# Designing a minibinder against a bacterial hemerythrin-like protein

A leucine on one of the target's helices lay at the center of this binding site, with a proline beside it and side chains from the binder's first helix gathered around it. The target was a bacterial hemerythrin-like domain-containing protein, and the binder was a 64-residue miniprotein that met it with two helices. All structures and binding outcomes here came from computation, and none was measured.

Target sequence: MEIVKWRAEYATLVAEFDEEHKQIVRLINELYNGLKEEQAEEVVKDALQELVEYTHFHFDHEERLMRRFLYPGYTEQKRQHDSFRSTINDVNAMVEQGVTGMGLPLLQMLREWLVTHILEVDKKYGTFFRDKGFG

Starting binder sequence: MDVEDMTLAELRAELARLSAIQSRNYPRWLAMFEEPSDGPETRRAFRIGRRIVMLNLRIFALTR

Modelled complex:
């Protein structure tokens, strides 16, 4: 089941970043399917760990290019990235330590944050990076 | 009440209460993700979910 479906309006039209955003969407859908199958806290734990690792990779990649090409929106992007990094790292640590019942609230938080972040913040960099030859 | 103003005992009590509500509603609230809705029950589920995350994060910070 896909609770987040890729939509054309999500595209930044920077192919490399759009592929990374699609991978994050896939990971969120895998988390949902784990919760739907009632394969409980272990599947959630593994899916969350993978999501945290890929999110850090993705944010680092965006921030490196934003700095290299002097993207004017870098400071706001990094602020939002750092806030999300902090939250998802703490949630992952709690789940690793055996905190339960986090799957449903986490799924809601991830879907709302990621879709909003892509639509409002990441999409803005598409034209800028295409002008630098990405895309 | 902001979680920063709550004692550990208050945080744990509220988390237990909200977790019980979520557990009782779990199948219905999970199914809401397949067909998004904007009704009162959806908004209640979201509010409780956000609160559960905040409560857990605060307890974690105070006890790690």
């Amino acid at each position: 089941m896909e609770i987040v479906k890729w939509r054309a309006e999500y595209a930044t039209l920077v192919a490399e970043f759009d592929e990374e955003h699609k991978q994050i969407v896939r990971l969120i859908n895998e988390l949902y399917n784990g919760l739907k199958e009632e394969q409980a806290e272990e599947v959630v734990k593994d899916a969350l760990q993978e999501l945290v690792e890929y999110t850090h990779f993705h944010f680092d990649h965006e921030e490196r290019l934003m700095r290299r090409f002097l993207y004017p929106g870098y400071t706001e992007q990094k602020r939002q990235h750092d806030s999300f990094r902090s939250t998802i790292n703490d949630v992952n640590a709690m789940v690793e330590q055996g905190v339960t019942g986090m799957g449903l609230p986490l799924l809601q938080m991830l879907r709302e944050w990621l879709v909003t972040h892509i639509l409002e913040v990441d999409k803005k960099y598409g034209t800028f990076f295409r002008d630098k030859g990405f895309g | 009440m902001d979680v920063e103003d709550m004692t550990l005992a208050e945080l744990r009590a509220e988390l237990a209460r909200l977790s019980a509500i979520q557990s009782r509603n779990y199948p219905r609230w999970l199914a809401m993700f397949e067909e998004p809705s904007d009704g009162p029950e959806t908004r209640r589920a979201f509010r409780i979910g956000r609160r559960i995350v905040m409560l857990n994060l605060r307890i974690f910070a105070l006890t790690r």

Each mutant was made from the best design so far and compared with it.

## The first helix and the target's Tyr32 and Leu104

With binder Phe33 changed to Trp, the complex was predicted to be looser than with the starting design. Phe33, in the first helix, had nestled among the target's Ile3, Tyr32, Leu104, Leu107, Gln108 and Arg111, with a backbone hydrogen bond to Arg111. Tryptophan reached target Val4 but gave up Leu104 and the hydrogen bond, suggesting that the larger ring could not sit the same way.

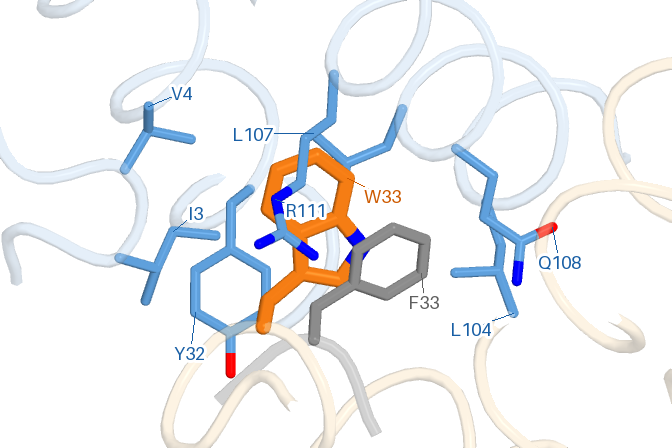
Binder Phe33 to Trp near target Tyr32, Leu104 and Arg111, with the old side chain in gray, the new one in orange and target residues in blue. These views use one predicted model apiece and draw its polar contacts as dashes; the discussion ignores those that don't recur across predictions.

The computed verdict on binder Glu34 to Tyr was reduced binding. Glutamate had rested against the target's Met1 and Tyr32 and formed a hydrogen bond with the latter. Tyrosine kept only Met1, so its ring apparently could not replace a well-placed carboxylate.

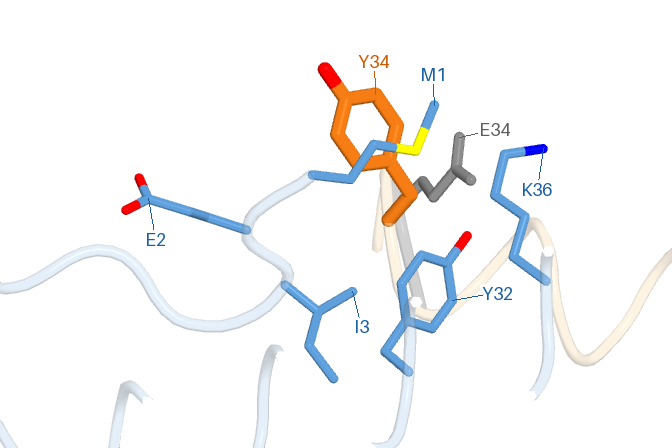
Binder Glu34 to Tyr, with target Met1, Tyr32 and Lys36.

Binder Leu30 to Trp was expected to weaken binding. Leucine had lain against the target's Tyr32 and Leu35, whereas tryptophan touched Tyr32, Lys36 and Leu104. Elsewhere, binder Gln22, Tyr26 and Phe33 lost contact with target Pro105, Leu104 and Tyr32, respectively. The extra bulk probably disturbed the seating of the helix.

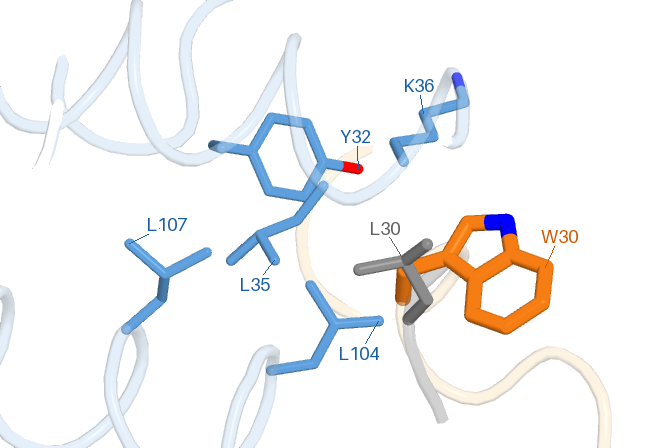
Binder Leu30 to Trp, with target Tyr32, Leu35, Lys36 and Leu104.

For binding the target, binder Phe33 to Val was predicted to be detrimental. Valine preserved the backbone hydrogen bond and still touched the target's Ile3, Leu107 and Gln108, but no longer packed against Tyr32, Leu104 or Arg111. It was probably too short for the space, even with binder Pro36 now touching Arg111.

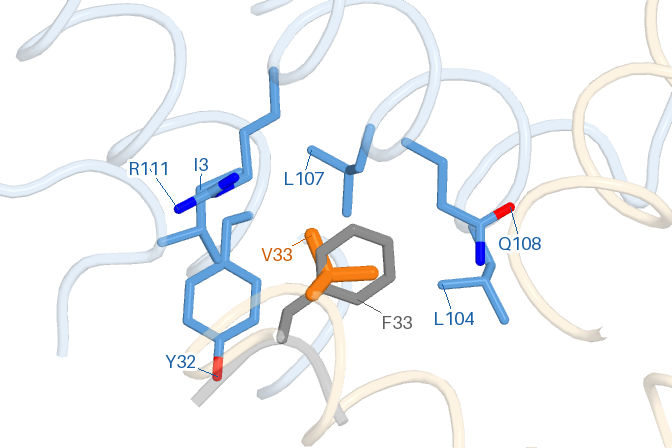
Binder Phe33 to Val, with target Ile3, Leu107, Gln108 and Arg111.

The mutant with binder Phe33 changed to Ile bound less tightly in the model than the starting design. Isoleucine retained the target's Ile3, Leu104 and Gln108, losing Tyr32, Leu107 and Arg111 along with the hydrogen bond. Together, the substitutions at this position suggested that the pocket suited the size and flat shape of a phenyl ring, and that hydrophobicity alone was insufficient.

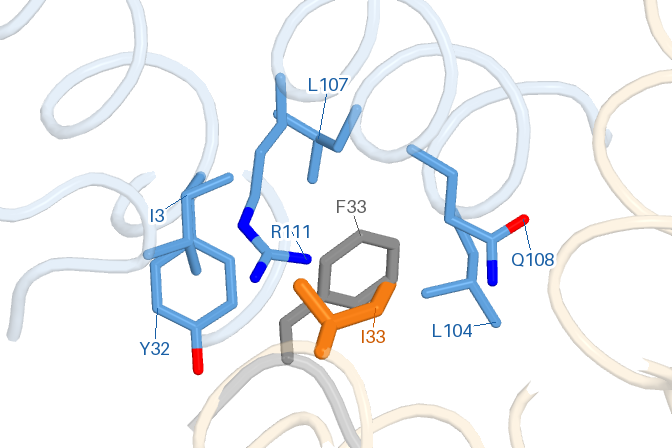
Binder Phe33 to Ile, with target Ile3, Tyr32, Leu104 and Gln108.

After binder Tyr26 was changed to Glu, a loss in affinity was predicted. The tyrosine had leaned on target Leu104, while glutamate made no lasting contact with the target. A carboxylate prefers water and was presumably a poor partner for the nonpolar leucine.

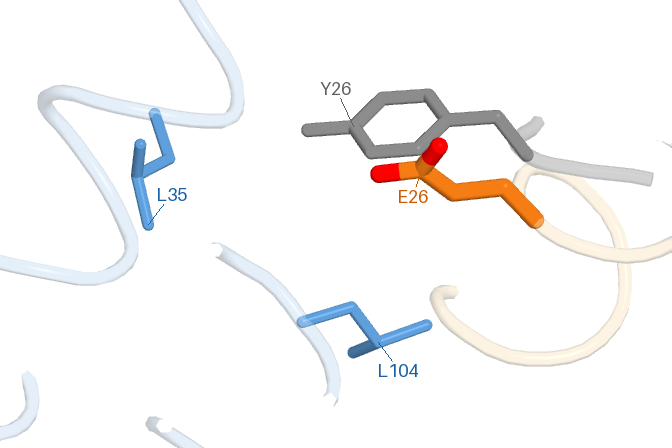
Binder Tyr26 to Glu, with target Leu35 and Leu104.

With binder Trp29 changed to Arg, the modelled complex was far looser than with the starting design. Tryptophan had also touched target Leu104, and arginine found no stable partner. A new contact between binder Val53 and target Met109 did not compensate. The lost contact seemed small for so large an effect, so the tryptophan may also have supported the binder's own fold.

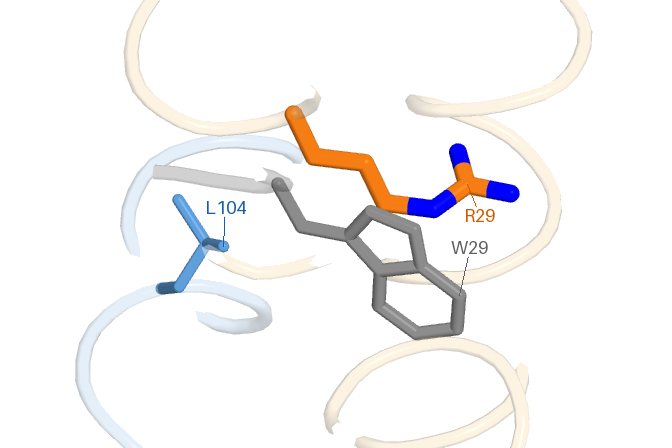
Binder Trp29 to Arg, with target Leu104.

## The loop between the binder's helices

The predicted verdict on binder Gly39 to Asp was improved binding, and this mutant became the best design so far. Neither residue made steady contact with the target. Elsewhere, binder Tyr26 gained a hydrogen bond to the backbone of target Leu35 and binder Leu30 reached target Lys36, while binder Leu57 left target Asp90. Aspartate may have restrained the loop and helped position the helices, but the contacts did not establish a cause.

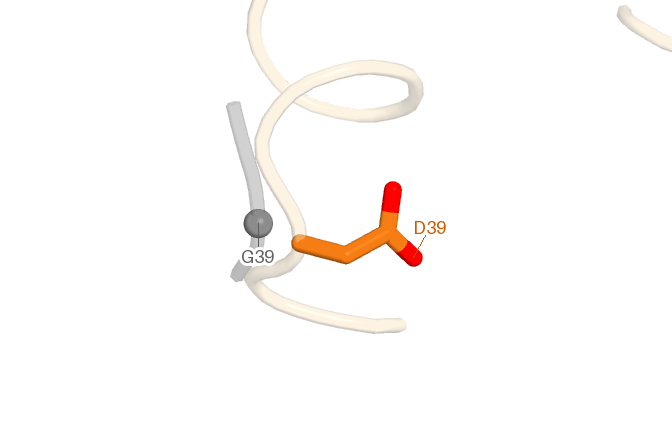
Binder Gly39 to Asp, with no target residue near enough to be drawn.

## Polar contacts and aromatic rings on both helices

Binder Arg50 to Gly, made with Asp39 in place, was expected to make binding weaker. This arginine in the second helix had formed a salt bridge with target Glu112, whereas glycine only grazed target Gln108. Losing the charge pair was a likely cause, and glycine also tends to destabilize helices. Contact gained between binder Trp29 and target Leu104 did not offset the change.

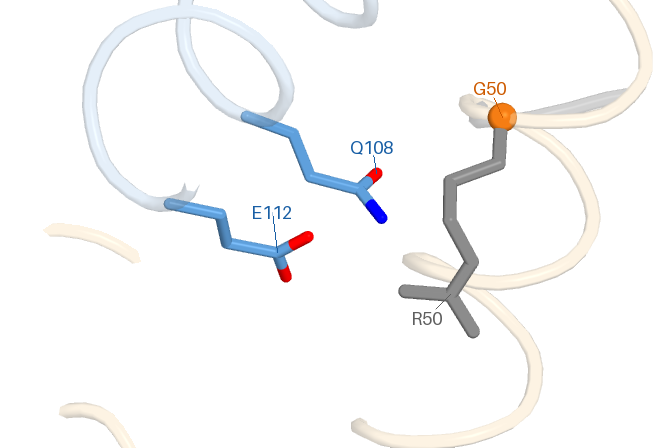
Binder Arg50 to Gly, with target Gln108 and Glu112.

Binder Phe60 to Tyr was computed to be about neutral for binding and was not kept. Near the end of the second helix, phenylalanine had covered the target's Asp90, Ala93 and Met94. Tyrosine held Asp90 and Met94 but lost Ala93. This edge of the site seemed to tolerate a hydroxyl without rewarding it.

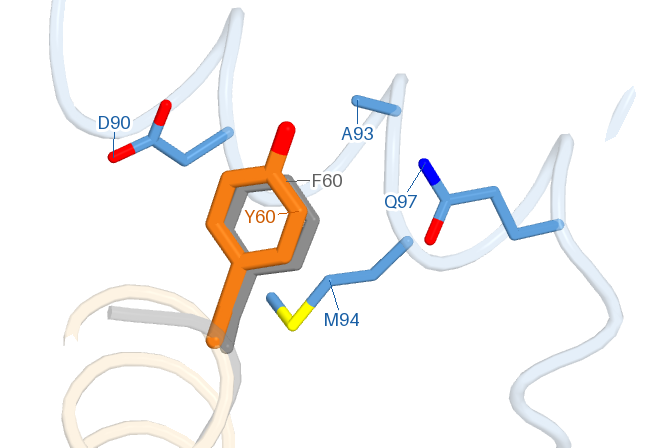
Binder Phe60 to Tyr, with target Asp90, Ala93 and Met94.

The mutant with binder Tyr26 changed to Phe was predicted to bind about as tightly as the best design so far, so tyrosine stayed. Phenylalanine gave up the hydrogen bond to the backbone of target Leu35, but remained on Leu104 and also touched target Gln39. Alongside the glutamate result, this suggested that the ring mattered more than its hydroxyl.

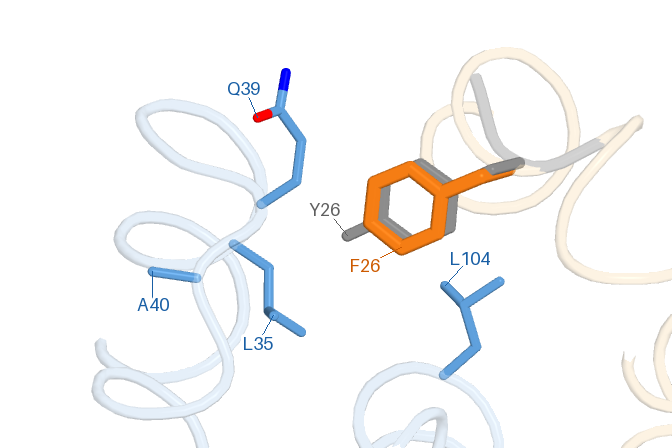
Binder Tyr26 to Phe, with target Leu35, Gln39 and Leu104.

## The second helix around the target's Pro105 and Gln108

After binder Val53 was changed to Phe, the model showed a gain in affinity, and the mutation was carried forward with Asp39. Valine had touched only target Pro105. Phenylalanine kept that contact and extended to the target's Thr87, Val91, Met102, Leu106 and Met109, apparently filling a largely nonpolar pocket beyond valine's reach. The gain came although binder Gln22 lost target Pro105 and binder Phe33 lost target Leu104.

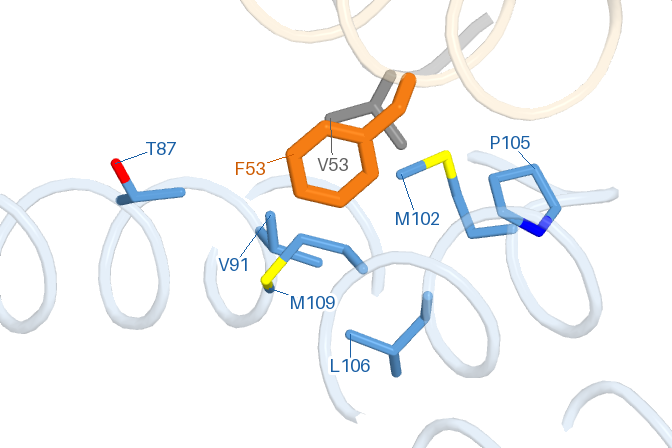
Binder Val53 to Phe, with target Thr87, Val91, Met102, Pro105, Leu106 and Met109.

With binder Gly49 changed to Leu, the complex was predicted to be tighter than with the best design so far, and leucine joined Asp39 and Phe53. Glycine had only brushed the target's Pro105 and Gln108. Leucine settled against Leu104 and Pro105, probably closing a gap, and may also have steadied the helix. Binder Phe33 regained target Leu104, while binder Gln22 lost it and binder Phe46 lost a backbone hydrogen bond to target Gln108.

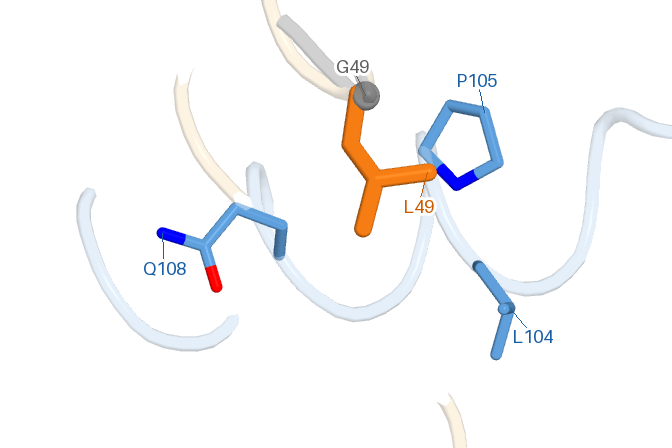
Binder Gly49 to Leu, with target Leu104, Pro105 and Gln108.

The modelled verdict on binder Phe46 to Gln was essentially unchanged binding, and phenylalanine was retained. Both side chains lay against target Gln108, which suggested that this polar neighbor did not require an aromatic partner.

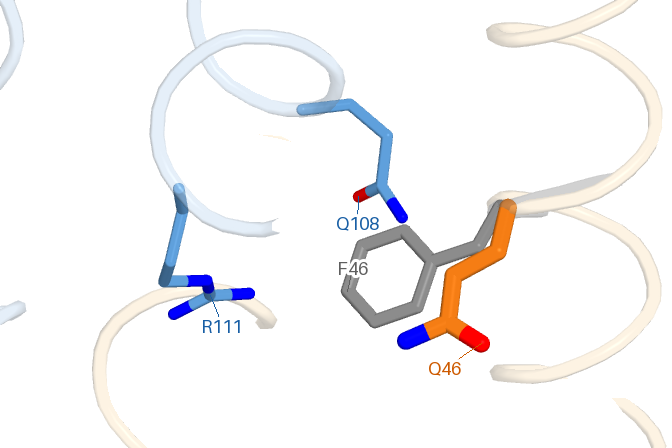
Binder Phe46 to Gln, with target Gln108 and Arg111.

Binder Leu49 to Met was expected to make binding neither stronger nor weaker, so leucine remained. Methionine kept target Leu104 but lost Pro105. Binder Gln22 picked up both of those residues, while binder Phe33 lost Leu104. A flexible nonpolar side chain of similar size appeared to serve about equally well.

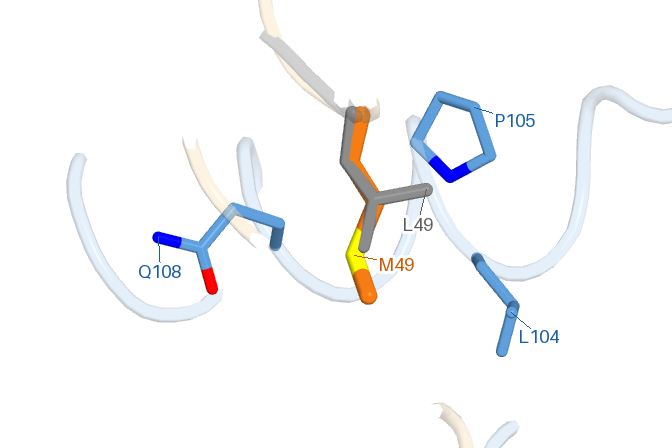
Binder Leu49 to Met, with target Leu104, Pro105 and Gln108.

Binder Leu49 to Trp was predicted to be detrimental to binding. Tryptophan touched the target's Leu104 and Pro105 just as leucine had, but the binder's first helix lost contacts. The hydrogen bonds from its Gln22 and Tyr26 to the backbones of target Gly101 and Leu35 disappeared, as did the packing of its Leu30 on Leu35. The large ring may have pushed that helix out of position.

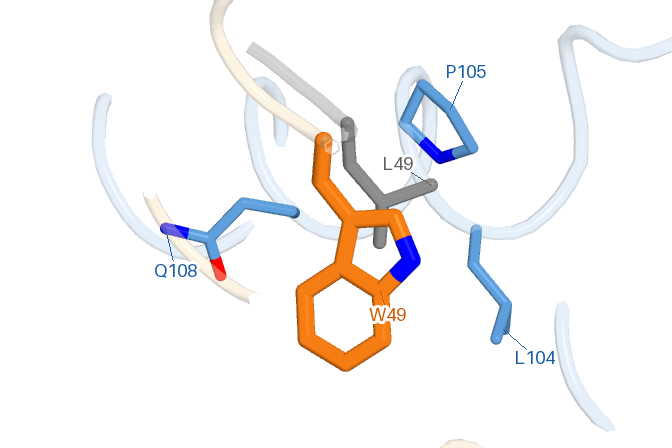
Binder Leu49 to Trp, with target Leu104, Pro105 and Gln108.

The mutant with binder Leu49 changed to Lys bound far less tightly in the prediction than the best design so far. Lysine kept target Pro105 but lost Leu104, and binder Tyr26 and Leu30 both let go of target Leu35, although binder Leu57 gained target Thr87. Placing an unpaired charge against this nonpolar surface was probably costly.

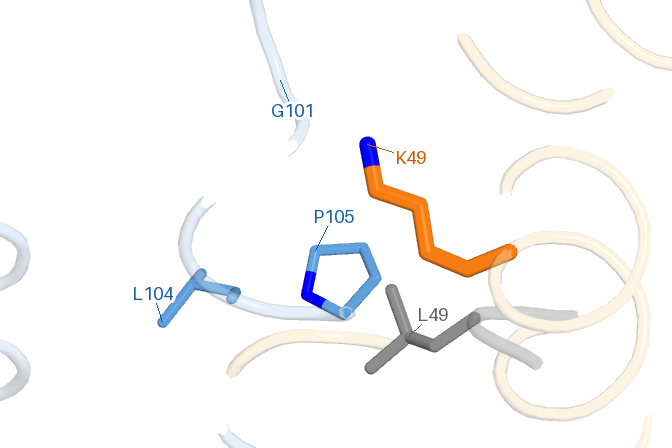
Binder Leu49 to Lys, with target Gly101, Leu104 and Pro105.

## What the target wants from a binder

The best design overall carried Gly39 to Asp, Val53 to Phe and Gly49 to Leu. It was predicted to bind far better than the starting design, and its interface was modelled with confidence.

Final binder sequence: MDVEDMTLAELRAELARLSAIQSRNYPRWLAMFEEPSDDPETRRAFRILRRIFMLNLRIFALTR

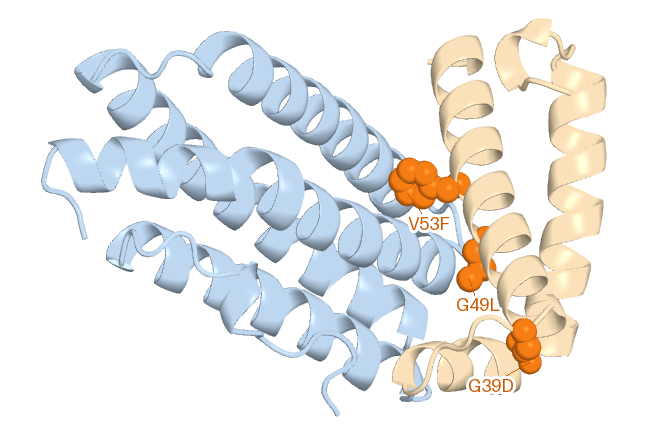
The whole final complex, with the target in pale blue, the binder in pale orange and the side chains that differ from the start as orange spheres.

The predictions favored close nonpolar packing around the target's Leu104 and Pro105. On the binder's first helix, that meant Phe at 33, Leu at 30, an aromatic ring at 26, either Tyr or Phe, and Trp at 29, although that tryptophan made no steady target contact in the final model. On the second helix, it meant a medium-sized nonpolar residue at 49, either Leu or Met, and Phe at 53 to reach the pocket lined by the target's Val91, Met102, Leu106 and Met109.

Around this core, the predictions favored keeping binder Glu34, which bonded to target Tyr32 and in the final model also formed a salt bridge with target Lys36, and binder Arg50, paired with target Glu112. Asp was preferred to Gly at loop position 39, probably for an indirect reason. Binder position 46 accepted Phe or Gln, and position 60 accepted Phe or Tyr.

The changes to avoid, according to the models, were charged residues near target Leu104 at binder positions 26, 29 and 49, oversized tryptophans at 30, 33 and 49, smaller branched side chains at 33, and substitutions that removed the polar pairings at 34 and 50.